# Side-chain preferences at a nanobody–cupin interface

The target was a cupin from *Thioflexithrix psekupsensis*, a member of a protein superfamily built around a small β-barrel. The site spanned several β-strands and their adjoining loops, where aromatic side chains lay among acidic and other polar groups.

Target sequence: MLLVKGNLFDTPSIPSASEHFEVLLQESGGQIERIISHHYASPPDFWYDSPQSEWVVLLRGQAALEFTDNTNTETILLNSGDYCRIAPRQRHRIAWTAENTLWLAVHFAESSPCD

Starting nanobody (VHH, 121 residues): QVQLQESGGGLEQPGGSLRLSCATSGVIFRIYRIGWYRQAPGKQRELVATFRGRRRVGYADFVEGRFTISRDNAKNTVYLQMNGLRPEDTAVYYCHALLYDDESAQLYDYWGQGTQVTVSS

Backbone model:
């Protein structure tokens, strides 16, 4: 087996108002990715979701995430070390990030409806 | 570089469906956003649906759950499934990709030539 070593903090430079995505691992519906956001915000009136649940941690920088259920909008501030869970199909967006904001996102395989 | 080729447009009745395809070529693994814009006559081009990264999908509010964006990585193709079509959906639909190039540290926009969608009134 080939052992692969990397360092999440070895990051490329990116333009302002942009993001960079790198898939670090992808297996059977699951995914680990590194995200770099540099003074970034989601497009106006645009909300994102995913069919899979996501666990995301901010490793460097600062960000504000917005979540909505079509009635209420909630803003969550994240500093280094903060994480959050995003449920399947939970609508969210990036309100803003600081420069050189580094995230690690883990996506799980799509789960059956339950509970 | 990246080339984008749209297809699947056409004429449809209200409530009907169309599936648009955007075939991509080139260095598509560097695409951090790929999706669909539309432009009706006399209007500004507007974002309809897009991927952010590989899995996250976003939709404009006017889509109202009627459209679904998807991709087939084996075919390097992004799709827009359009259901519940309305006359106001009539527009030229463009595939759009944003790529980050590590060597130049620049963000590049790529556009297809567009495909016409017409929904009768």
């Amino acid at each position: 087996m080939l052992l692969v070593k990397g360092n999440l903090f070895d990051t490329p430079s990116i333009p302002s108002a942009s993001e960079h995505f790198e898939v670090l691992l992808q297996e059977s519906g699951g995914q680990i990715e590194r995200i770099i956001s540099h003074h970034y915000a989601s497009p106006p009136d645009f909300w994102y979701d995913s069919p899979q649940s996501e666990w995301v941690v901010l490793l460097r920088g600062q960000a504000a995430l917005e979540f909505t259920d079509n009635t209420n909008t909630e803003t969550i501030l994240l500093n280094s070390g903060d994480y959050c869970r995003i449920a399947p199909r939970q609508r969210h967006r990036i309100a803003w990030t600081a420069e050189n904001t580094l995230w690690l996102a883990v996506h799980f395989a799509e789960s059956s409806p339950c509970d | 570089q990246v080339q984008l080729q749209e297809s699947g447009g056409g004429l449809e009745q209200p409530g009907g469906s169309l599936r648009l395809s955007c075939a991509t070529s080139g260095v598509i693994f560097r695409i951090y956003r790929i999706g669909w814009y539309r432009q009706a006559p006399g209007k500004q081009r507007e974002l309809v649906a897009t991927f952010r990264g590989r899995r996250r999908v976003g939709y404009a509010d006017f889509v109202e759950g009627r459209f679904t964006i998807s991709r087939d990585n084996a075919k390097n193709t992004v799709y827009l499934q359009m259901n519940g079509l309305r006359p106001e959906d009539t527009a030229v639909y463009y595939c759009h990709a944003l790529l980050y190039d590590d060597e130049s540290a620049q963000l590049y926009d790529y556009w297809g030539q567009g495909t016409q969608v017409t929904v009768s009134s």

All structures and effects on binding described here were inferred by computation, and none was measured. Residues are numbered sequentially along each chain, without an antibody numbering scheme.

In the starting model, the binder's CDR2 loop lay across target Phe21, Tyr48 and His107, while CDR1 and CDR3 met the target segment from Ser13 to Phe21. Framework residues added contacts around target Phe46. Each design was made from, and compared with, the best one so far, termed the current lead.

## CDR2 and the aromatic face of the target

The first design changed binder Arg55 to Ile. The arginine had hydrogen-bonded to the backbone of target Gly29 and rested against Gln31 and His107. With this mutation, the modelled complex appeared about as stable as the starting one, which remained the lead. Isoleucine lay against target Gln52 and His107, suggesting that the hydrogen bond was dispensable.

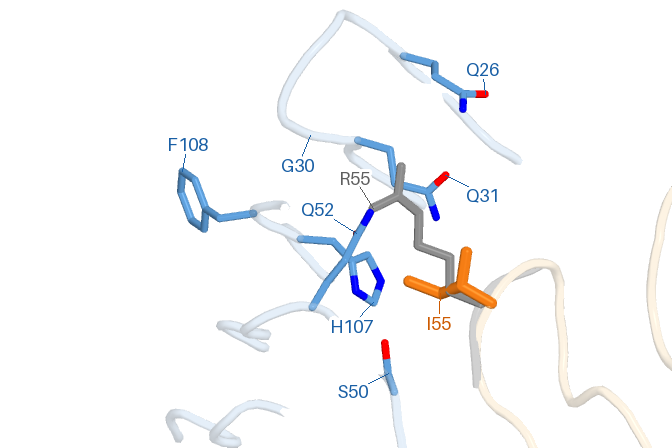
Binder Arg55 to Ile near target Gln31, Gln52 and His107, with the old side chain gray, the new one orange and target residues blue. In every panel, a dashed line is a polar contact in that particular model; the discussion ignores those that don't recur across predictions.

Binder Tyr32 to Phe was next paired with Gly58 to Ser. The tyrosine had contacted target Glu19 and Phe21, while the glycine grazed target Phe46, Trp47 and Tyr48. The predicted affinity fell far below that of the current lead. No reliable pose emerged, and the cost of removing one hydroxyl could not be separated from that of adding a side chain.

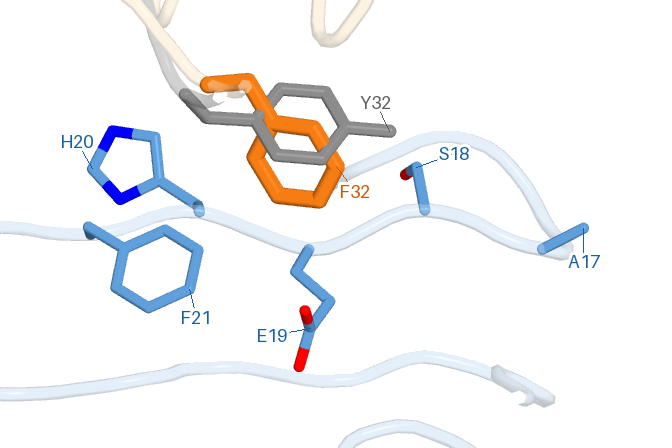
Binder Tyr32 to Phe, laid onto the earlier pose beside target Glu19, His20 and Phe21.

Another design combined binder Arg54 to Leu with Gly58 to Lys. Arg54 had touched target Val23 and hydrogen-bonded to Gln26, and Gly58 lay beside the same three aromatic residues. This binder was expected to engage the target far less readily. It could not be placed with confidence, although the recurrence of position 58 suggested that side chains fitted poorly there.

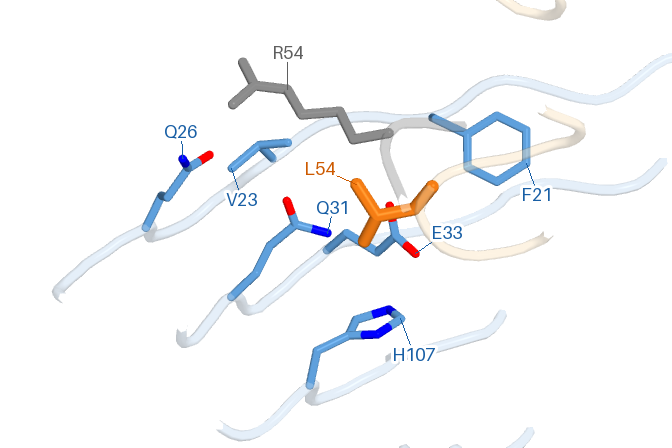
Binder Arg54 to Leu, laid onto the earlier pose beside target Val23 and Gln26.

Binder Thr50 to Ile and Val57 to Ile altered, respectively, a residue touching target Phe46 and Tyr48 and one paired through its backbone with target Asp49. The resulting sequence was predicted to bind more loosely. Both isoleucines kept these contacts, which left the decline unexplained.

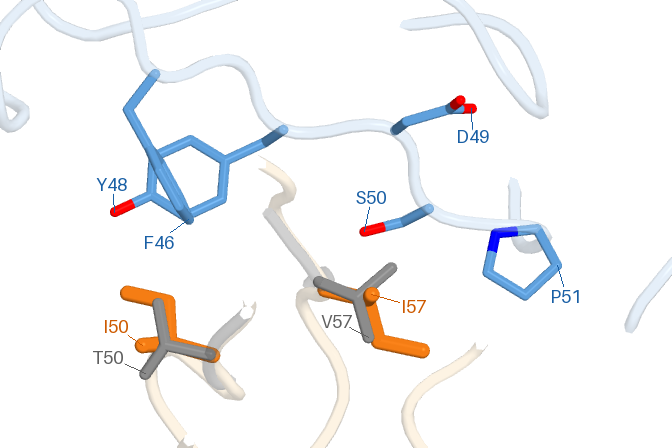
Binder Thr50 to Ile and Val57 to Ile near target Phe46, Tyr48 and Asp49.

Binder Arg52 to Ala removed a side chain that had formed a salt bridge with target Glu19 and lain against Phe21, Tyr48 and Ile94. The mutation favored binding in the prediction, and this design became the current lead. Alanine retained only the contact with target Tyr48, which binder Thr50 no longer touched. However, binder Arg33 took over the salt bridge to Glu19, and binder Val57 gained packing and a backbone hydrogen bond with target Ser50. Removing a long, charged side chain from the aromatic patch may have let the loop settle while a neighbor supplied the charge.

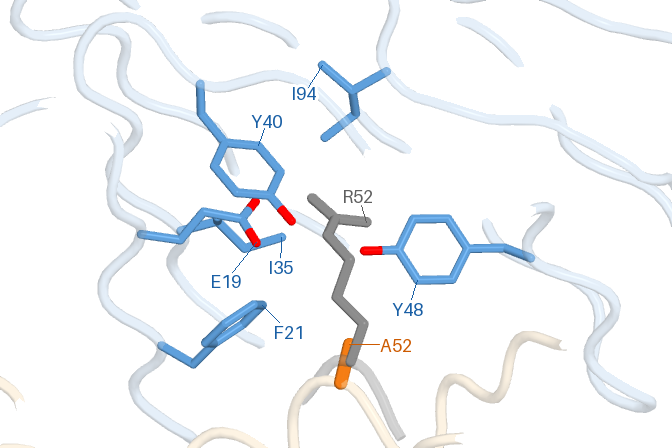
Binder Arg52 to Ala among target Glu19, Phe21, Tyr48 and Ile94.

On this new background, binder Gly58 to Ala added a methyl group where the chain skimmed target residues Phe46 to Asp49. The computed binding was far looser than that of the current lead. Alanine met target Phe46 and Tyr48, and binder Ala52 reached target Phe21, but binder Leu47 and Arg55 lost their respective contacts with target Pro43 and Gln31. Even a methyl group may have shifted the closely apposed chains, consistent with the earlier designs containing serine or lysine here.

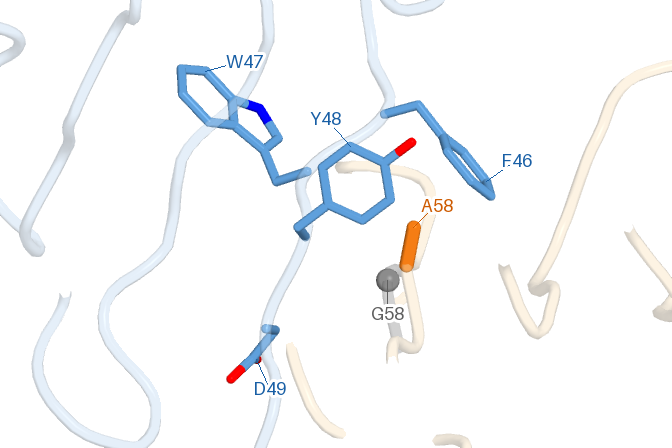
Binder Gly58 to Ala facing target Phe46, Trp47, Tyr48 and Asp49.

## The CDR2 tip and the region around target His107

Binder Arg56 to Tyr replaced a residue that formed salt bridges with target Glu33 and Glu54, hydrogen-bonded to His107 and leaned on Tyr48. Carrying tyrosine, the modelled complex appeared far less stable than the current lead. No dependable pose was obtained, but a neutral ring presumably could not replace a positive charge shared between two carboxylates.

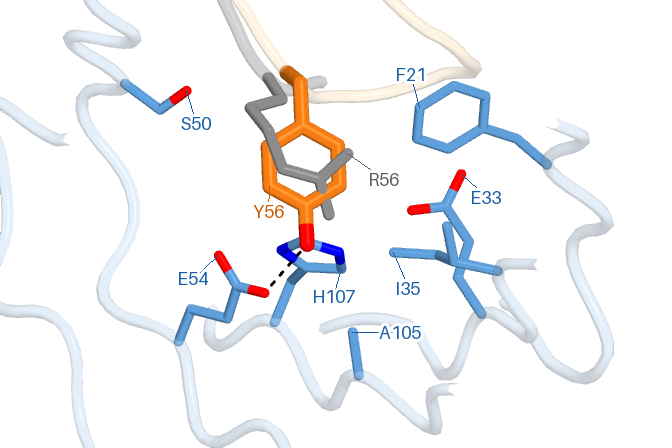
Binder Arg56 to Tyr near target Glu33, Glu54 and His107.

The adjacent mutation, binder Arg55 to Thr, shortened a side chain that in this lead rested only on target Gln31. Its predicted affinity roughly equalled that of the current lead, which was retained. Threonine made only glancing contact with target Gln31, Ser50, Gln52 and His107, again implying that position 55 contributed little.

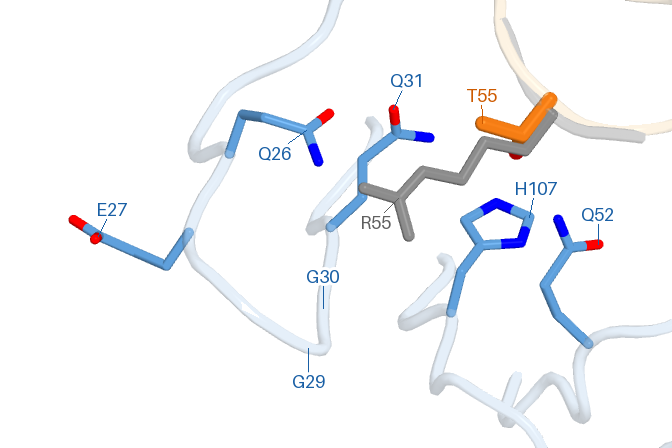
Binder Arg55 to Thr near target Gln31, Gln52 and His107.

Binder Arg56 to Asn put a short amide in place of the group bridging target Glu33 and Glu54. The binder was now predicted to bind far less readily, and its placement was uncertain. Asparagine can donate hydrogen bonds, as tyrosine can, so the two results suggested a need for arginine's charge, probably together with its reach.

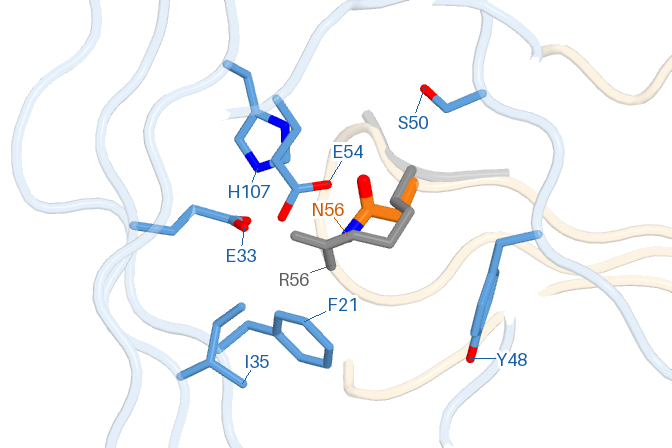
Binder Arg56 to Asn near target Glu33, Tyr48, Glu54 and His107.

## CDR1 and CDR2 around target Phe21

Binder Gly53 to Ala was combined with Arg54 to Tyr. The glycine had lightly touched target Phe21 and Glu33, and the arginine had contacted target Val23. This sequence bound far more loosely in the prediction. Binder Ala53, Ala52 and Arg56 all now pressed on target Phe21, and Tyr54 lay on target Val23 and Gln26, while binder Leu47 lost target Pro43. Crowding around Phe21, or loss of glycine's backbone freedom, may have outweighed the added packing, although neither mutation was isolated.

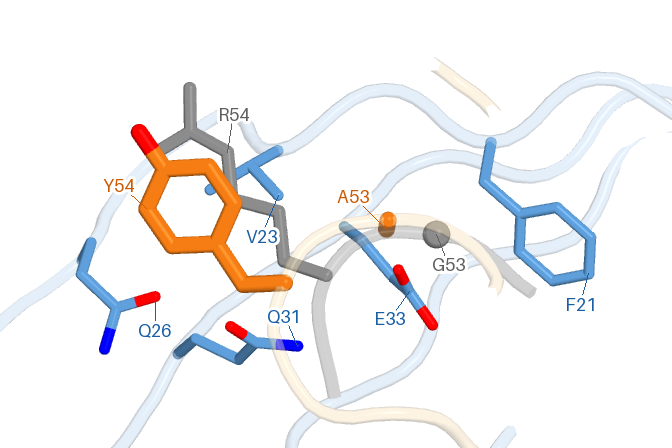
Binder Gly53 to Ala and Arg54 to Tyr near target Phe21, Val23 and Gln26.

Binder Tyr32 to Trp and Gly53 to Gln enlarged two residues near target Phe21. Tyr32 had lain along target Glu19, His20 and Phe21, hydrogen-bonding to His20, whereas Gly53 made only marginal contact. Together the mutations strongly disfavored predicted binding. No trustworthy arrangement of the complex emerged, so excess bulk at either position remained only a plausible explanation.

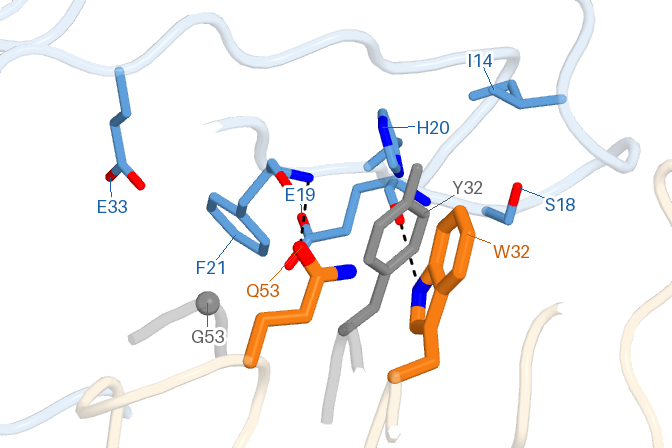
Binder Tyr32 to Trp and Gly53 to Gln near target His20, Phe21 and Glu33.

Binder Tyr32 to Asp and Arg54 to Glu placed acidic groups where the tyrosine had covered target Glu19 to Phe21 and the arginine had touched target Val23. Binding was computed to be far tighter, and both mutations joined Ala52 in the current lead. Asp32 packed against target His20 and Phe21, hydrogen-bonding to the former and to the backbone of the latter, while binder Glu54 rested on target Gln31. Binder Arg30, Ala52 and Tyr100 gained contacts with target His20, Phe21 and Pro12, respectively. A short carboxylate is well suited to accepting a hydrogen bond from an exposed strand backbone, and the glutamate may have eased repulsion within the arginine-rich CDR2. The share of each mutation was not resolved.

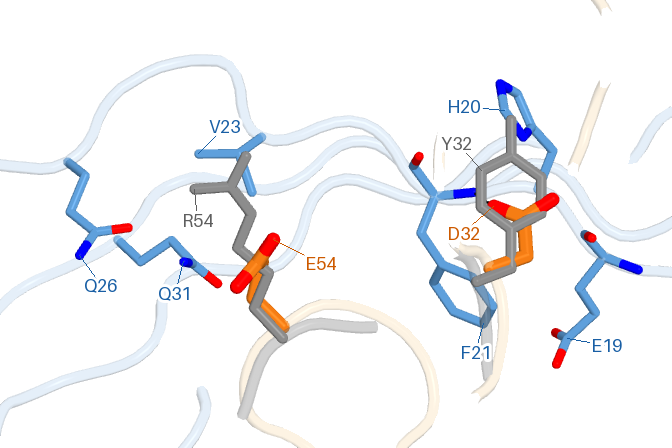
Binder Tyr32 to Asp and Arg54 to Glu near target His20, Phe21, Val23 and Gln31.

## The CDR2 strand and the loop margins

Binder Val57 to Ile was then examined alone. Valine had formed backbone hydrogen bonds with target Asp49 and Ser50 and had also packed against Ser50. With isoleucine, the modelled complex appeared about as stable as the current lead, and the mutation was not kept. Both hydrogen bonds survived without the packing, as might be expected of an interaction carried by the main chain. This pointed to Thr50 to Ile as the likelier liability in the earlier pair, although the background had since changed.

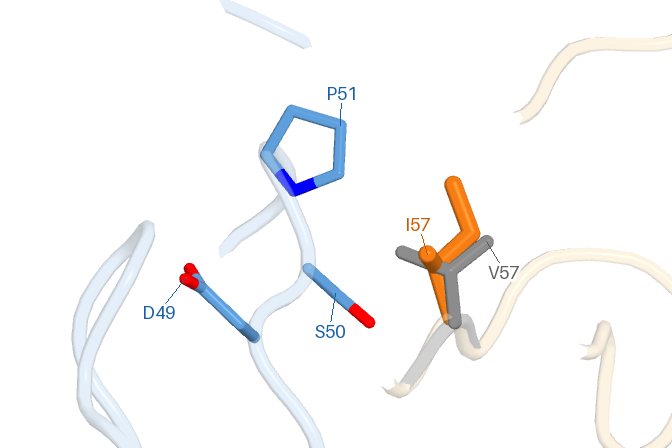
Binder Val57 to Ile beside target Asp49, Ser50 and Pro51.

Binder Arg55 to Phe replaced a residue that now hydrogen-bonded to the backbone of target Gly29 and touched Gln31 and Gln52. The expected affinity was close to that of the current lead, which stayed in place. The ring contacted target Val23, Gln26, Gln31 and His107, apparently exchanging a polar interaction for packing with no net benefit.

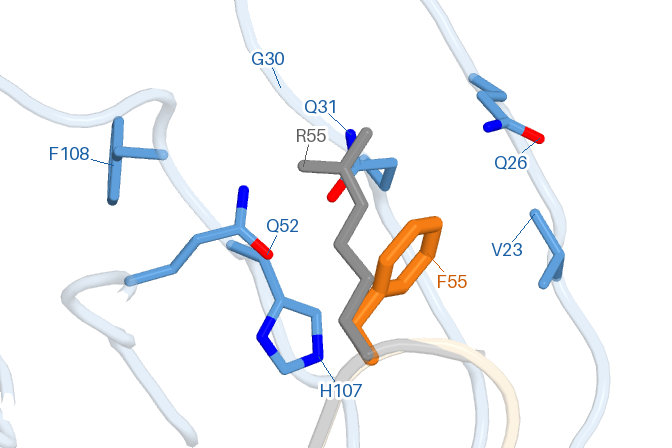
Binder Arg55 to Phe among target Val23, Gln26, Gln31 and His107.

Binder Arg30 to Lys, at a residue resting on target His20 and Glu22, was paired with Arg55 to Tyr, at the contact with target Gly29, Gln31 and Gln52. The binder was predicted to bind much as before, and neither mutation was carried forward. Lys30 kept target His20, while Tyr55 touched target Val23, Gln31 and His107 and hydrogen-bonded to Gln26. Binder Glu54 gained a backbone hydrogen bond with target Glu33, but binder Arg56 lost its bond to target His107 and Tyr100 lost target Pro12. These changes may have offset one another.

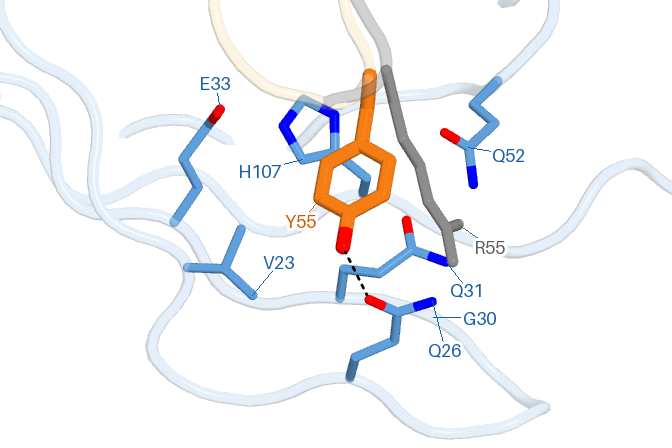
Binder Arg55 to Tyr near target Val23, Gln26, Gln31 and His107.

Binder Arg30 to His again altered the contact with target His20 and Glu22. The sequence bound with essentially unchanged predicted tightness, leaving the lead as it was. Histidine touched target His20 and hydrogen-bonded to the backbone of Phe21, suggesting that this position could accommodate different contacts about equally well.

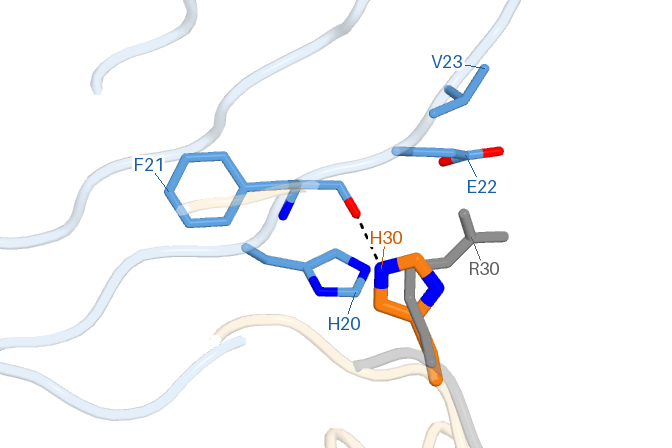
Binder Arg30 to His beside target His20, Phe21 and Glu22.

## CDR3 and CDR2 across the site

Binder Ala52 to Ser was combined with Tyr100 to Asn. Ala52 had touched target Phe21 and Tyr48, and Tyr100 had lain against target Pro12, Ile14 and His20 while hydrogen-bonding to the backbone of Ser13. The pair disfavored binding in the model. Serine kept the packing and added a hydrogen bond to target Tyr48, whereas asparagine made only a hydrogen bond to target His20. Binder Arg30 lost target His20, and binder Arg33 lost its hydrogen bond to target Tyr48. Loss of the broad aromatic contact was a likely cause, but serine might also have competed with Arg33.

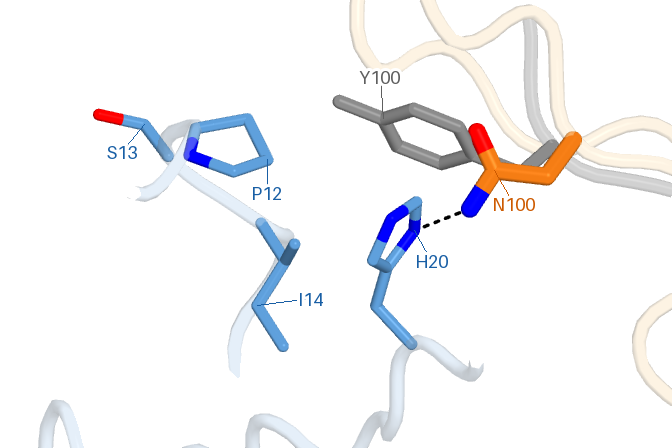
Binder Tyr100 to Asn near target Pro12, Ser13, Ile14 and His20.

Binder Glu54 to Tyr and Val57 to Ala changed one residue touching target Gln31 and another running alongside target Asp49 and Ser50. Predicted binding was practically indistinguishable from that of the current lead, which was kept. Tyr54 spread over target Val23, Gln26 and Gln31, Ala57 preserved both backbone hydrogen bonds, and binder Arg30 lost target Glu22. This apparent tolerance at position 54 suggested, without isolating them, that Asp32 had driven the earlier gain and Ala53 the earlier loss.

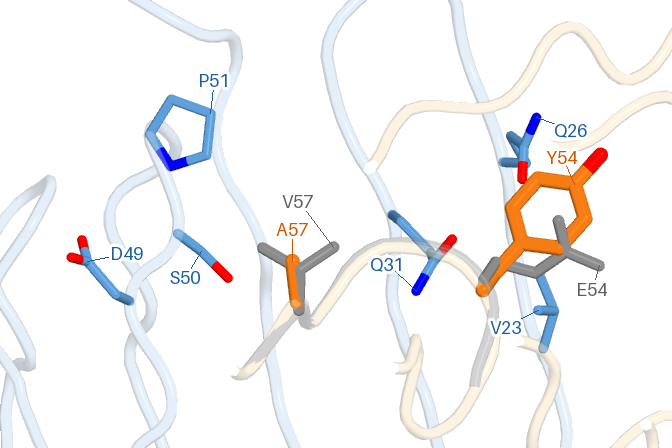
Binder Glu54 to Tyr and Val57 to Ala near target Val23, Gln31, Asp49 and Ser50.

Binder Arg30 to Lys was also paired with Ala105 to Glu in CDR3. The arginine had contacted target His20 and Glu22, and the alanine target Ser13. Carrying both mutations, the modelled complex appeared about as stable as the current lead and did not replace it. Lys30 only brushed its former partners, while Glu105 kept the contact with target Ser13 and hydrogen-bonded to its backbone. The two effects were probably small or compensating.

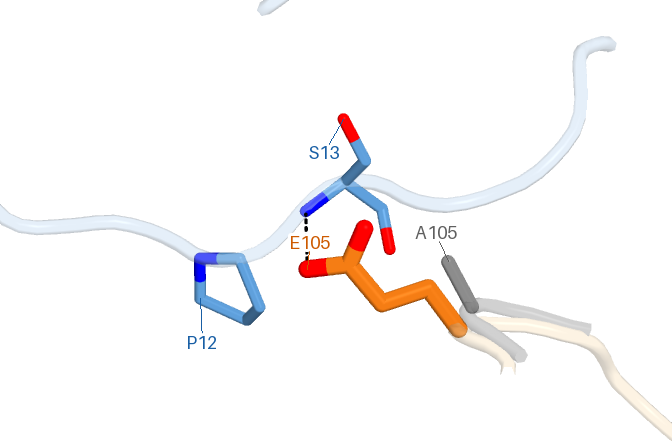
Binder Ala105 to Glu beside target Pro12 and Ser13.

## The interface as a whole

The best design overall carried Tyr32 to Asp, Arg52 to Ala and Arg54 to Glu. It was predicted to bind far better than the starting nanobody, and its interface was modelled with confidence.

Final sequence: QVQLQESGGGLEQPGGSLRLSCATSGVIFRIDRIGWYRQAPGKQRELVATFAGERRVGYADFVEGRFTISRDNAKNTVYLQMNGLRPEDTAVYYCHALLYDDESAQLYDYWGQGTQVTVSS

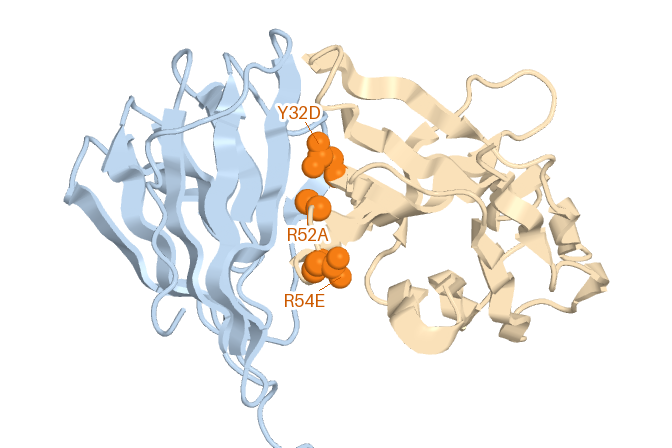
The final complex, with the target pale blue, the binder pale orange and the side chains that differ from the start shown as orange spheres.

The predictions favored a binder anchored by arginine at position 56, whose long, positive side chain reached target Glu33, Glu54 and His107. Against the target's aromatic residues they favored small ones: alanine at 52, glycine at 58 and, on evidence from paired mutations only, glycine at 53. Aspartate at binder position 32 appeared to suit target His20 and the Phe21 backbone, with binder Arg33 pairing with target Glu19. Tyrosine at 100 and threonine at 50 were probably worth retaining, although neither was varied alone. Binder Val57, Tyr59 and Asp61 completed the interface through backbone hydrogen bonds with target Asp49, Trp47 and Asp45.

Binder positions 30, 54, 55, 57 and 105 accepted other side chains, and extra contacts there brought no clear predicted gain. The predictions argued chiefly against neutral replacements for Arg56 and any side chain at 58 and, less certainly, against added bulk at 53 or removal of the ring at 100.